Shaping a nanobody against a helix-turn-helix protein

Let me begin with a phenylalanine, the only one in the site we'll be looking at. It sits in a helix near the end of our target, a helix-turn-helix domain-containing protein from Hyphomicrobiales, and all three binding loops (CDRs) of the starting nanobody reached it. The structures and binding outcomes I'll describe were all computed, not measured at the bench.

Here was the target: MPEATESLDLVWGVEEIGKLIGRNYRQTYHMIKTGHLPMVKQFGERYVVSRKKLIAAFTEEDAA

And here was the starting nanobody: DVQLVESGGGLVQAGGSLRLSCAASGFTLSDYDMYWGRQAPGKGREWVSGIIAGGGITAYASSVKGRFTISRDNAKNTLYLQMNNLKPEDTALYYCARRTSPYPRPRGGLGYHWGQGTQVTVSS

I'll number each chain sequentially, without an antibody scheme. That phenylalanine was the target's Phe58, and against it lay the binder's Asp33 from CDR1, Ile52 from CDR2, and Arg99 and Pro104 from CDR3. The binder's framework reached the target's Thr59, Glu60 and Glu61. Each candidate was made from the best design so far, which I'll call the baseline, and compared with it.

1. The predicted effect of tryptophan in place of the binder's Tyr103 was neutral. This CDR3 tyrosine had rested on the target's Met31 and His36. The larger ring kept both, reached the target's His30 and hydrogen-bonded to His36, but some packing elsewhere was lost, perhaps offsetting the gain. Tyrosine stayed.

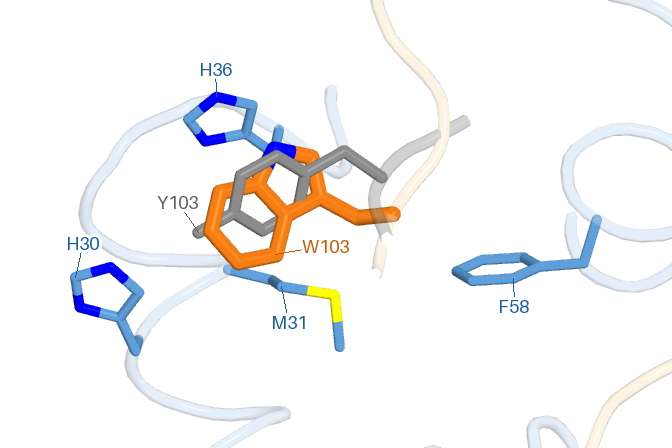
Tryptophan (orange) in place of Tyr103 (gray), with the target's His30, Met31, His36 and Phe58 in blue. Each close-up shows one of several predicted models, with close polar atoms joined by dashes; only those that persist from model to model count as bonds in the text.

2. Serine in place of the binder's Gly54: predicted binding deteriorated. The glycine, in CDR2, had only grazed the target's Gly22, and with serine the complex could not be modelled reliably. So faint a contact did not explain the loss, and the change was dropped.

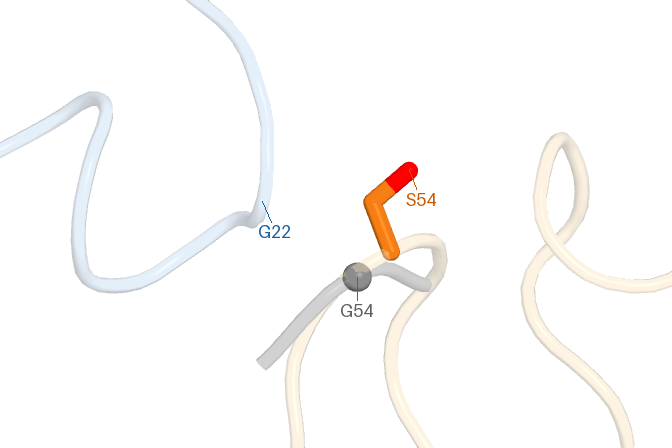
Serine in place of Gly54, with the target's Gly22.

3. If I had to sum up the prediction for arginine in place of both Ile52 and Gly108 of the binder, it would be "far worse". Ile52 had nestled among the target's Ile21, Ile55, Phe58 and Thr59, while Gly108, in CDR3, just brushed the target's Asp62. No dependable structure emerged. I suspect the charge in that greasy patch, but the changes came together and were discarded together.

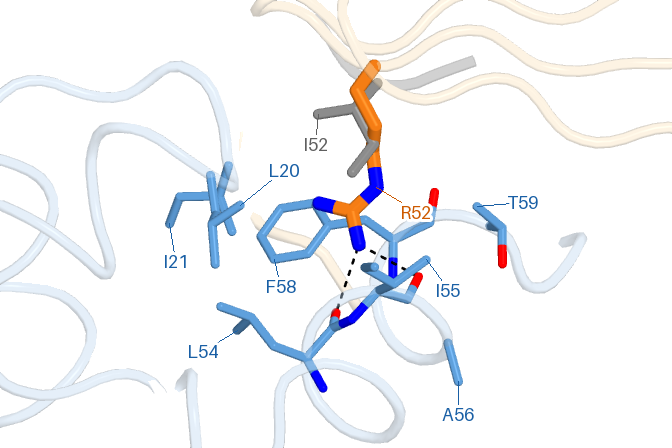
Arginine in place of Ile52, with target residues including Ile21, Ile55, Phe58 and Thr59.

4. Carrying isoleucine in place of the binder's Leu29, the modelled complex appeared about as stable as the baseline. Neither side chain made lasting contact with the target from this CDR1 position. The binder's Arg99 lost its hydrogen bond to the backbone of the target's Glu60, at no evident cost. Leucine remained.

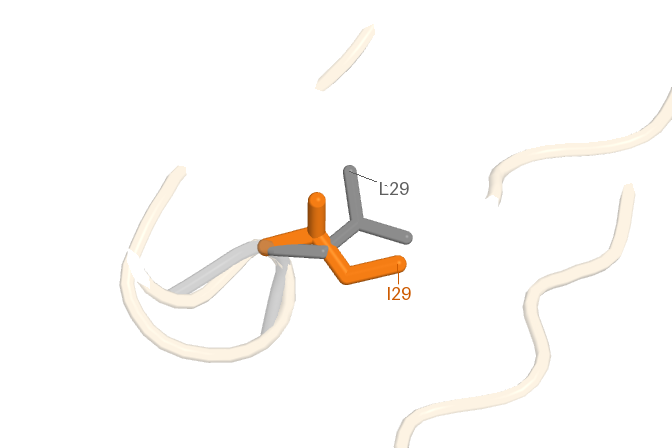
Isoleucine in place of Leu29, with no target residue near enough to draw.

5. With phenylalanine in place of its Asp33, the binder was predicted to grip the target less well. The aspartate had formed a salt bridge with the target's Arg23, besides leaning on Phe58. The candidate could not be placed with confidence, plausibly because an uncharged ring cannot supply that bridge. It was set aside.

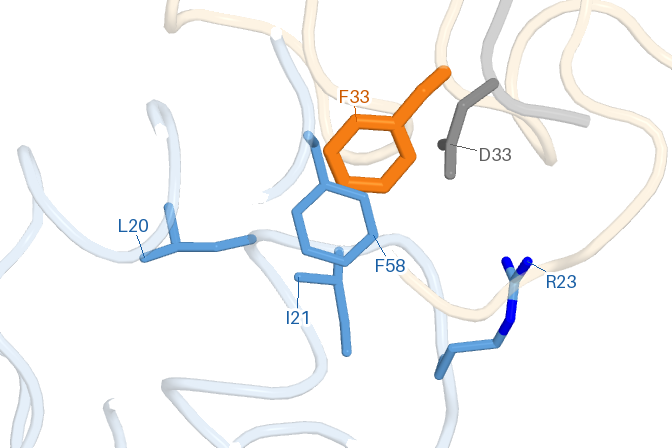
Phenylalanine in place of Asp33, with the target's Leu20, Ile21, Arg23 and Phe58.

6. The computed effect of asparagine in place of the binder's Ile52, together with threonine in place of its Arg99, was strongly negative. Ile52 had supplied hydrophobic packing, and Arg99 had hydrogen-bonded to the target's backbone at Ala57 and Glu60. A polar asparagine might suit the first job poorly, and threonine might be too short for the second. Without a trustworthy structure or separate tests, I can't divide the blame. Neither was kept.

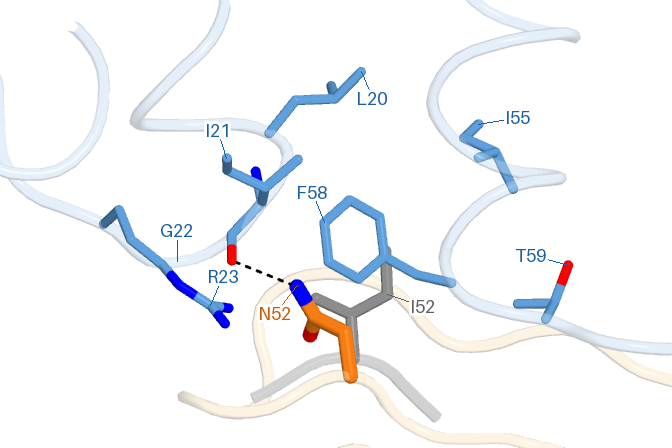
Asparagine in place of Ile52, with target residues including Ile21, Ile55, Phe58 and Thr59.

7. Asparagine in place of the binder's Asp33: expected binding fell below the baseline. Asparagine has nearly the shape of aspartate without the charge, yet it gave no convincing complex. That suggested the charge facing the target's Arg23 was what mattered, and aspartate stayed.

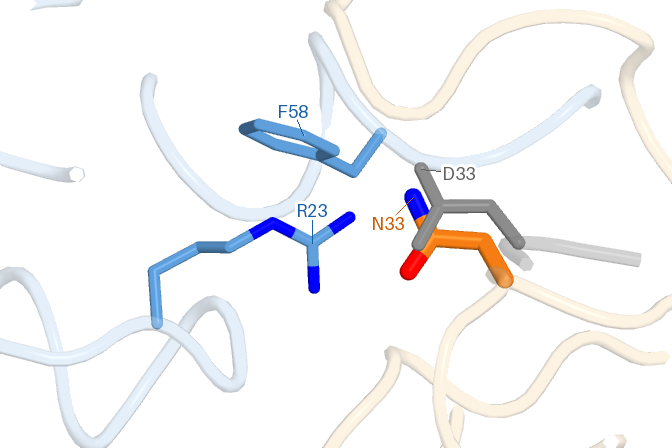
Asparagine in place of Asp33, with the target's Arg23 and Phe58.

8. For arginine in place of both Tyr35 and Gly54 of the binder, the prediction, in a word, was better. In CDR1, Tyr35 had hydrogen-bonded to the target's Phe58 backbone and lain along Thr59, Glu60 and Glu61. Arg35 kept that bond and the Glu61 contact, and added a bond to the Thr59 backbone. Arg54 hydrogen-bonded to the backbone of the target's Gly22, and the binder's Tyr95 also engaged the target's Glu61. Long hydrogen-bond donors may suit this exposed backbone, though this candidate could not separate the two. Both entered the baseline.

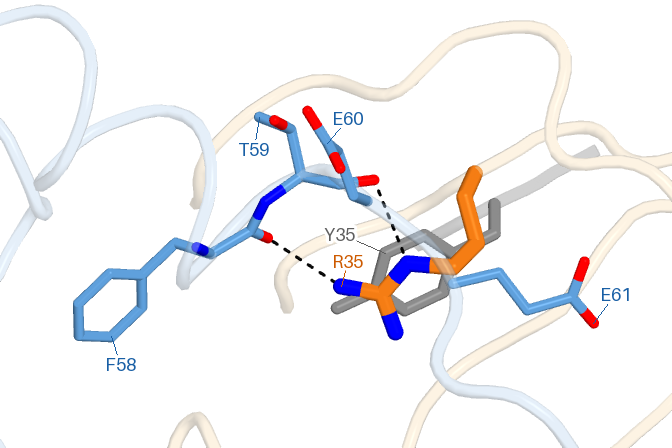
Arginine in place of Tyr35, with the target's Phe58, Thr59, Glu60 and Glu61.

9. Carrying serine in place of the binder's Gly55, the modelled complex appeared more stable than the baseline. This CDR2 glycine had made no lasting contact, whereas serine hydrogen-bonded to the backbone of the target's Leu20. That apparently outweighed losses elsewhere: the binder's Asp33 no longer leaned on the target's Phe58, and its Arg35 and Tyr95 gave up their bonds to the target's Phe58 and Glu61, respectively. Ser55 was carried forward.

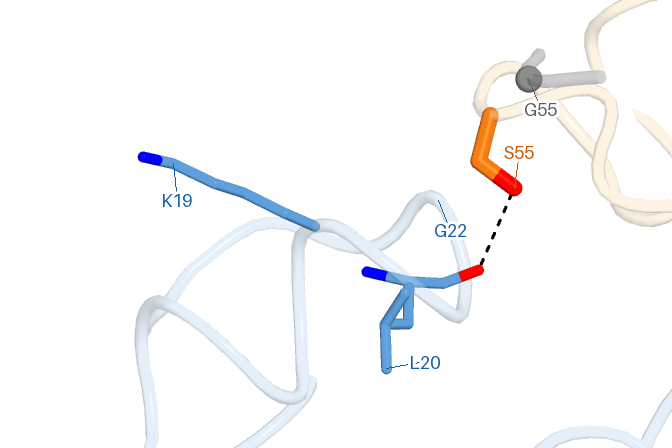
Serine in place of Gly55, with the target's Lys19, Leu20 and Gly22.

10. With leucine in place of its Arg54 and glycine in place of its Ser55, the binder was expected to hold the target far more weakly. The outgoing residues had bonded to the target's backbone at Gly22 and Leu20, and without them no reliable arrangement was found. Undoing the serine probably accounted for part of the loss. The baseline stood.

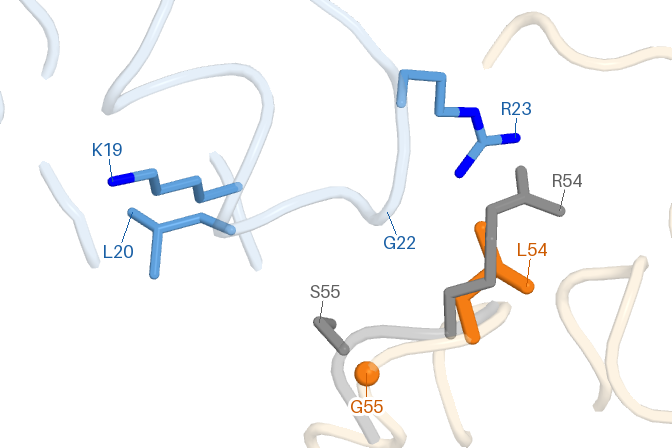
Leucine in place of Arg54 and glycine in place of Ser55, with the target's Lys19, Leu20, Gly22 and Arg23.

11. The predicted effect of tyrosine in place of the binder's Arg54 was sharply negative. Arginine had both pressed against the target's Gly22 and bonded to its backbone, despite the like charge of the target's Arg23 nearby. Tyrosine kept only the packing, which evidently was not enough, so arginine stayed.

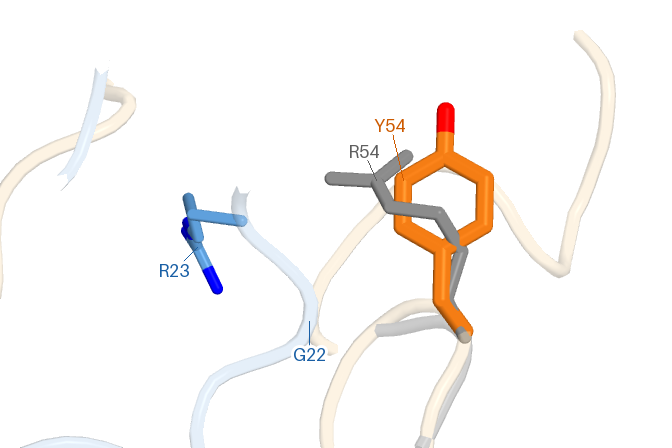
Tyrosine in place of Arg54, with the target's Gly22 and Arg23.

12. Glutamate in place of the binder's Asp33, with leucine in place of its Arg54: computed binding deteriorated steeply. Glutamate preserved the charge that had paired with the target's Arg23, though on a longer arm, while leucine's side chain could not hydrogen-bond to the target's Gly22. The structure was too uncertain to read, and the leucine alone might have been responsible. Both were dropped.

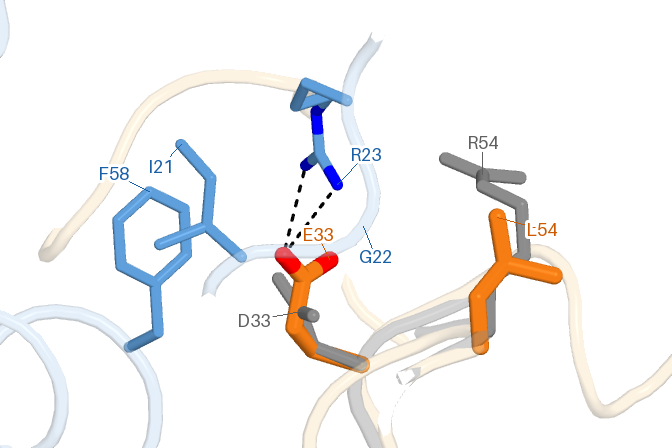
Glutamate in place of Asp33 and leucine in place of Arg54, with the target's Ile21, Gly22, Arg23 and Phe58.

13. If I had to sum up leucine in place of the binder's Asp33, I'd say it was predicted to be much worse. Like phenylalanine and asparagine, leucine offered the target's Arg23 no counter-charge and yielded no credible complex. That again pointed to the salt bridge, and aspartate was retained.

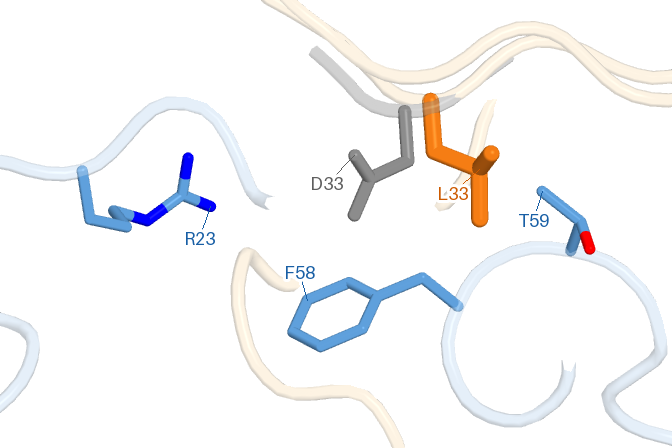
Leucine in place of Asp33, with the target's Arg23, Phe58 and Thr59.

14. Carrying threonine in place of the binder's Ser101, the computed complex appeared more stable than the baseline. Neither residue steadily touched the target from this CDR3 position. Yet the binder's Arg99 gained a hydrogen bond to the target's Phe58 backbone, and its Tyr103 gained one to the target's His36. Meanwhile the binder's Arg35 lost a bond to the target's Glu60 backbone, and its Pro104 left the target's Leu37. Perhaps the branched side chain adjusted the loop's shape. Thr101 joined the baseline.

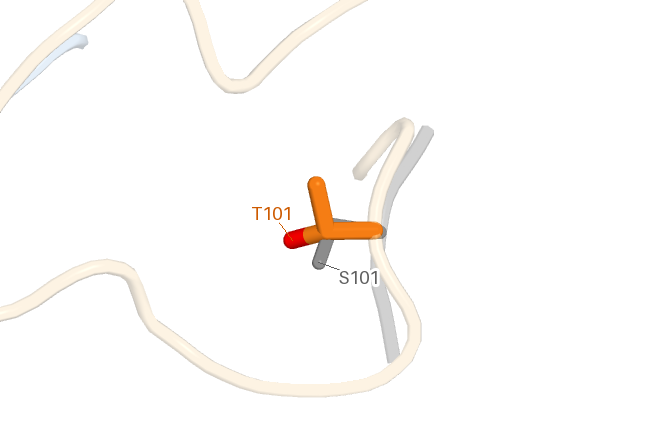
Threonine in place of Ser101, with no target residue near enough to draw.

15. With aspartate in place of its Arg54, the binder was predicted to grip far worse. You might have expected an acid to welcome the target's nearby Arg23, but the modelling settled on no clear complex. Arginine's reach to the target's Gly22 seemed to matter more than matching charges, and the change was rejected.

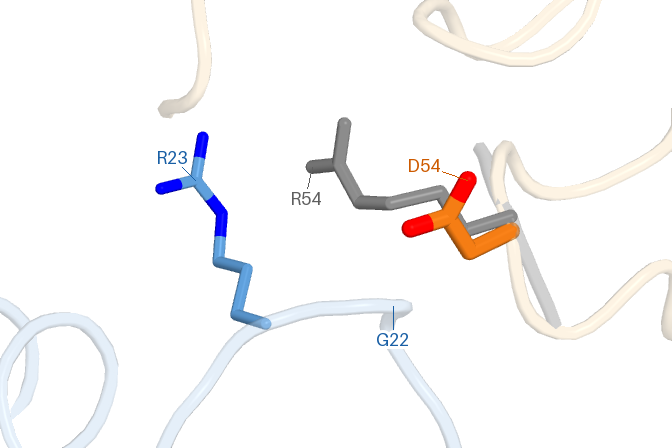
Aspartate in place of Arg54, with the target's Gly22 and Arg23.

16. The modelled effect of aspartate in place of the binder's Tyr103, with isoleucine in place of its Gly111, was negative. Tyrosine had covered the target's Met31 and His36, while aspartate merely skimmed Met31. The binder's Arg99 also lost its bond to the target's Phe58. Position 111, also in CDR3, had no regular contact before or after, so I suspect the missing ring, though its removal was not tested alone. Neither change was adopted.

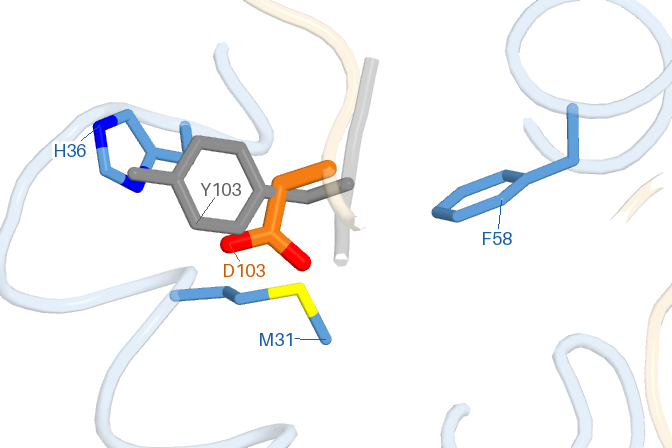
Aspartate in place of Tyr103, with the target's Met31, His36 and Phe58.

17. Threonine in place of the binder's Arg54: predicted binding dropped far below the baseline. Threonine kept a hydrogen bond to the backbone of the target's Gly22 but lost the packing, the reverse of tyrosine. My inference is that this position needed both. Arginine remained.

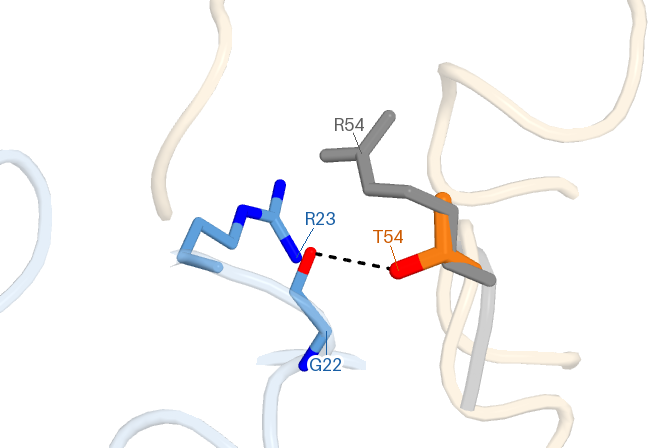
Threonine in place of Arg54, with the target's Gly22 and Arg23.

18. For glycine in place of the binder's Tyr103 and leucine in place of its Gly109, the prediction was, in short, far worse. The tyrosine's contacts with the target's Met31 and His36 vanished. Further along CDR3, Gly109 had lightly touched the target's Ala63 and Ala64, and leucine found no lasting partner. The lost ring was again a likely but unproven cause, and the baseline held.

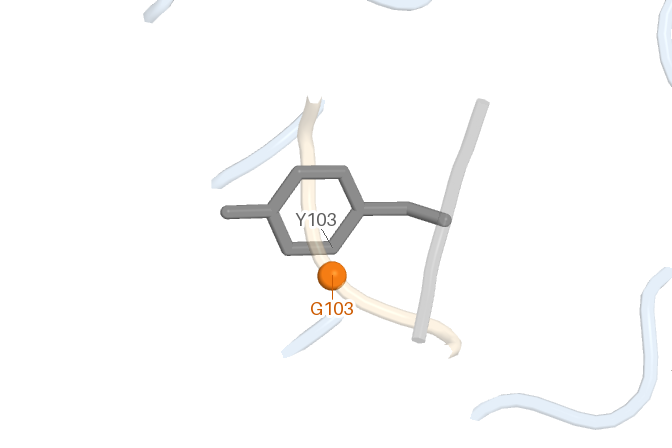
Glycine in place of Tyr103, with the old binder laid onto the new pose and no target residue near enough to draw.

The best design overall was therefore candidate 14, with arginine in place of Tyr35 and Gly54, serine in place of Gly55 and threonine in place of Ser101. Its predicted binding was far better than the starting nanobody's, although confidence in the modelled interface was only moderate.

Here was its sequence: DVQLVESGGGLVQAGGSLRLSCAASGFTLSDYDMRWGRQAPGKGREWVSGIIARSGITAYASSVKGRFTISRDNAKNTLYLQMNNLKPEDTALYYCARRTTPYPRPRGGLGYHWGQGTQVTVSS

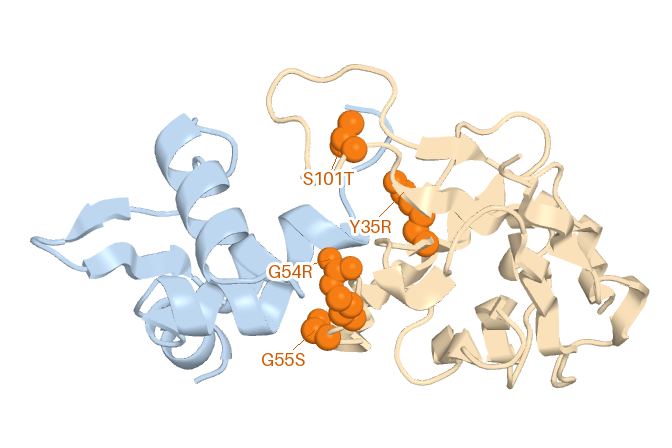
The whole final complex, with the target pale blue, the binder pale orange and the side chains that differ from the start as orange spheres.

So what did this target want from a binder? Along the target's stretch from Leu20 to Arg23, the predictions favored aspartate at binder position 33 for the salt bridge, arginine at 54 to both pack and hydrogen-bond, and serine at 55 for a further bond to the backbone. Around the target's Phe58 and Thr59, the favored design kept hydrophobic packing from the binder's Trp47, Ile52 and Pro104, with its Arg99 bonding to the target's backbone, though none of these was changed alone.

In CDR3, the predictions favored an aromatic ring at 103, tyrosine or tryptophan, against the target's Met31 and His36, with threonine at 101 apparently helping indirectly. The case for the binder's Arg35 stayed open, since it was never isolated and was not among the final contacts. The predictions argued against removing the binder's charge at 33 or replacing its arginine at 54 and, on the weaker evidence of paired changes, against a polar or charged residue at 52, a short one at 99, or losing the ring at 103.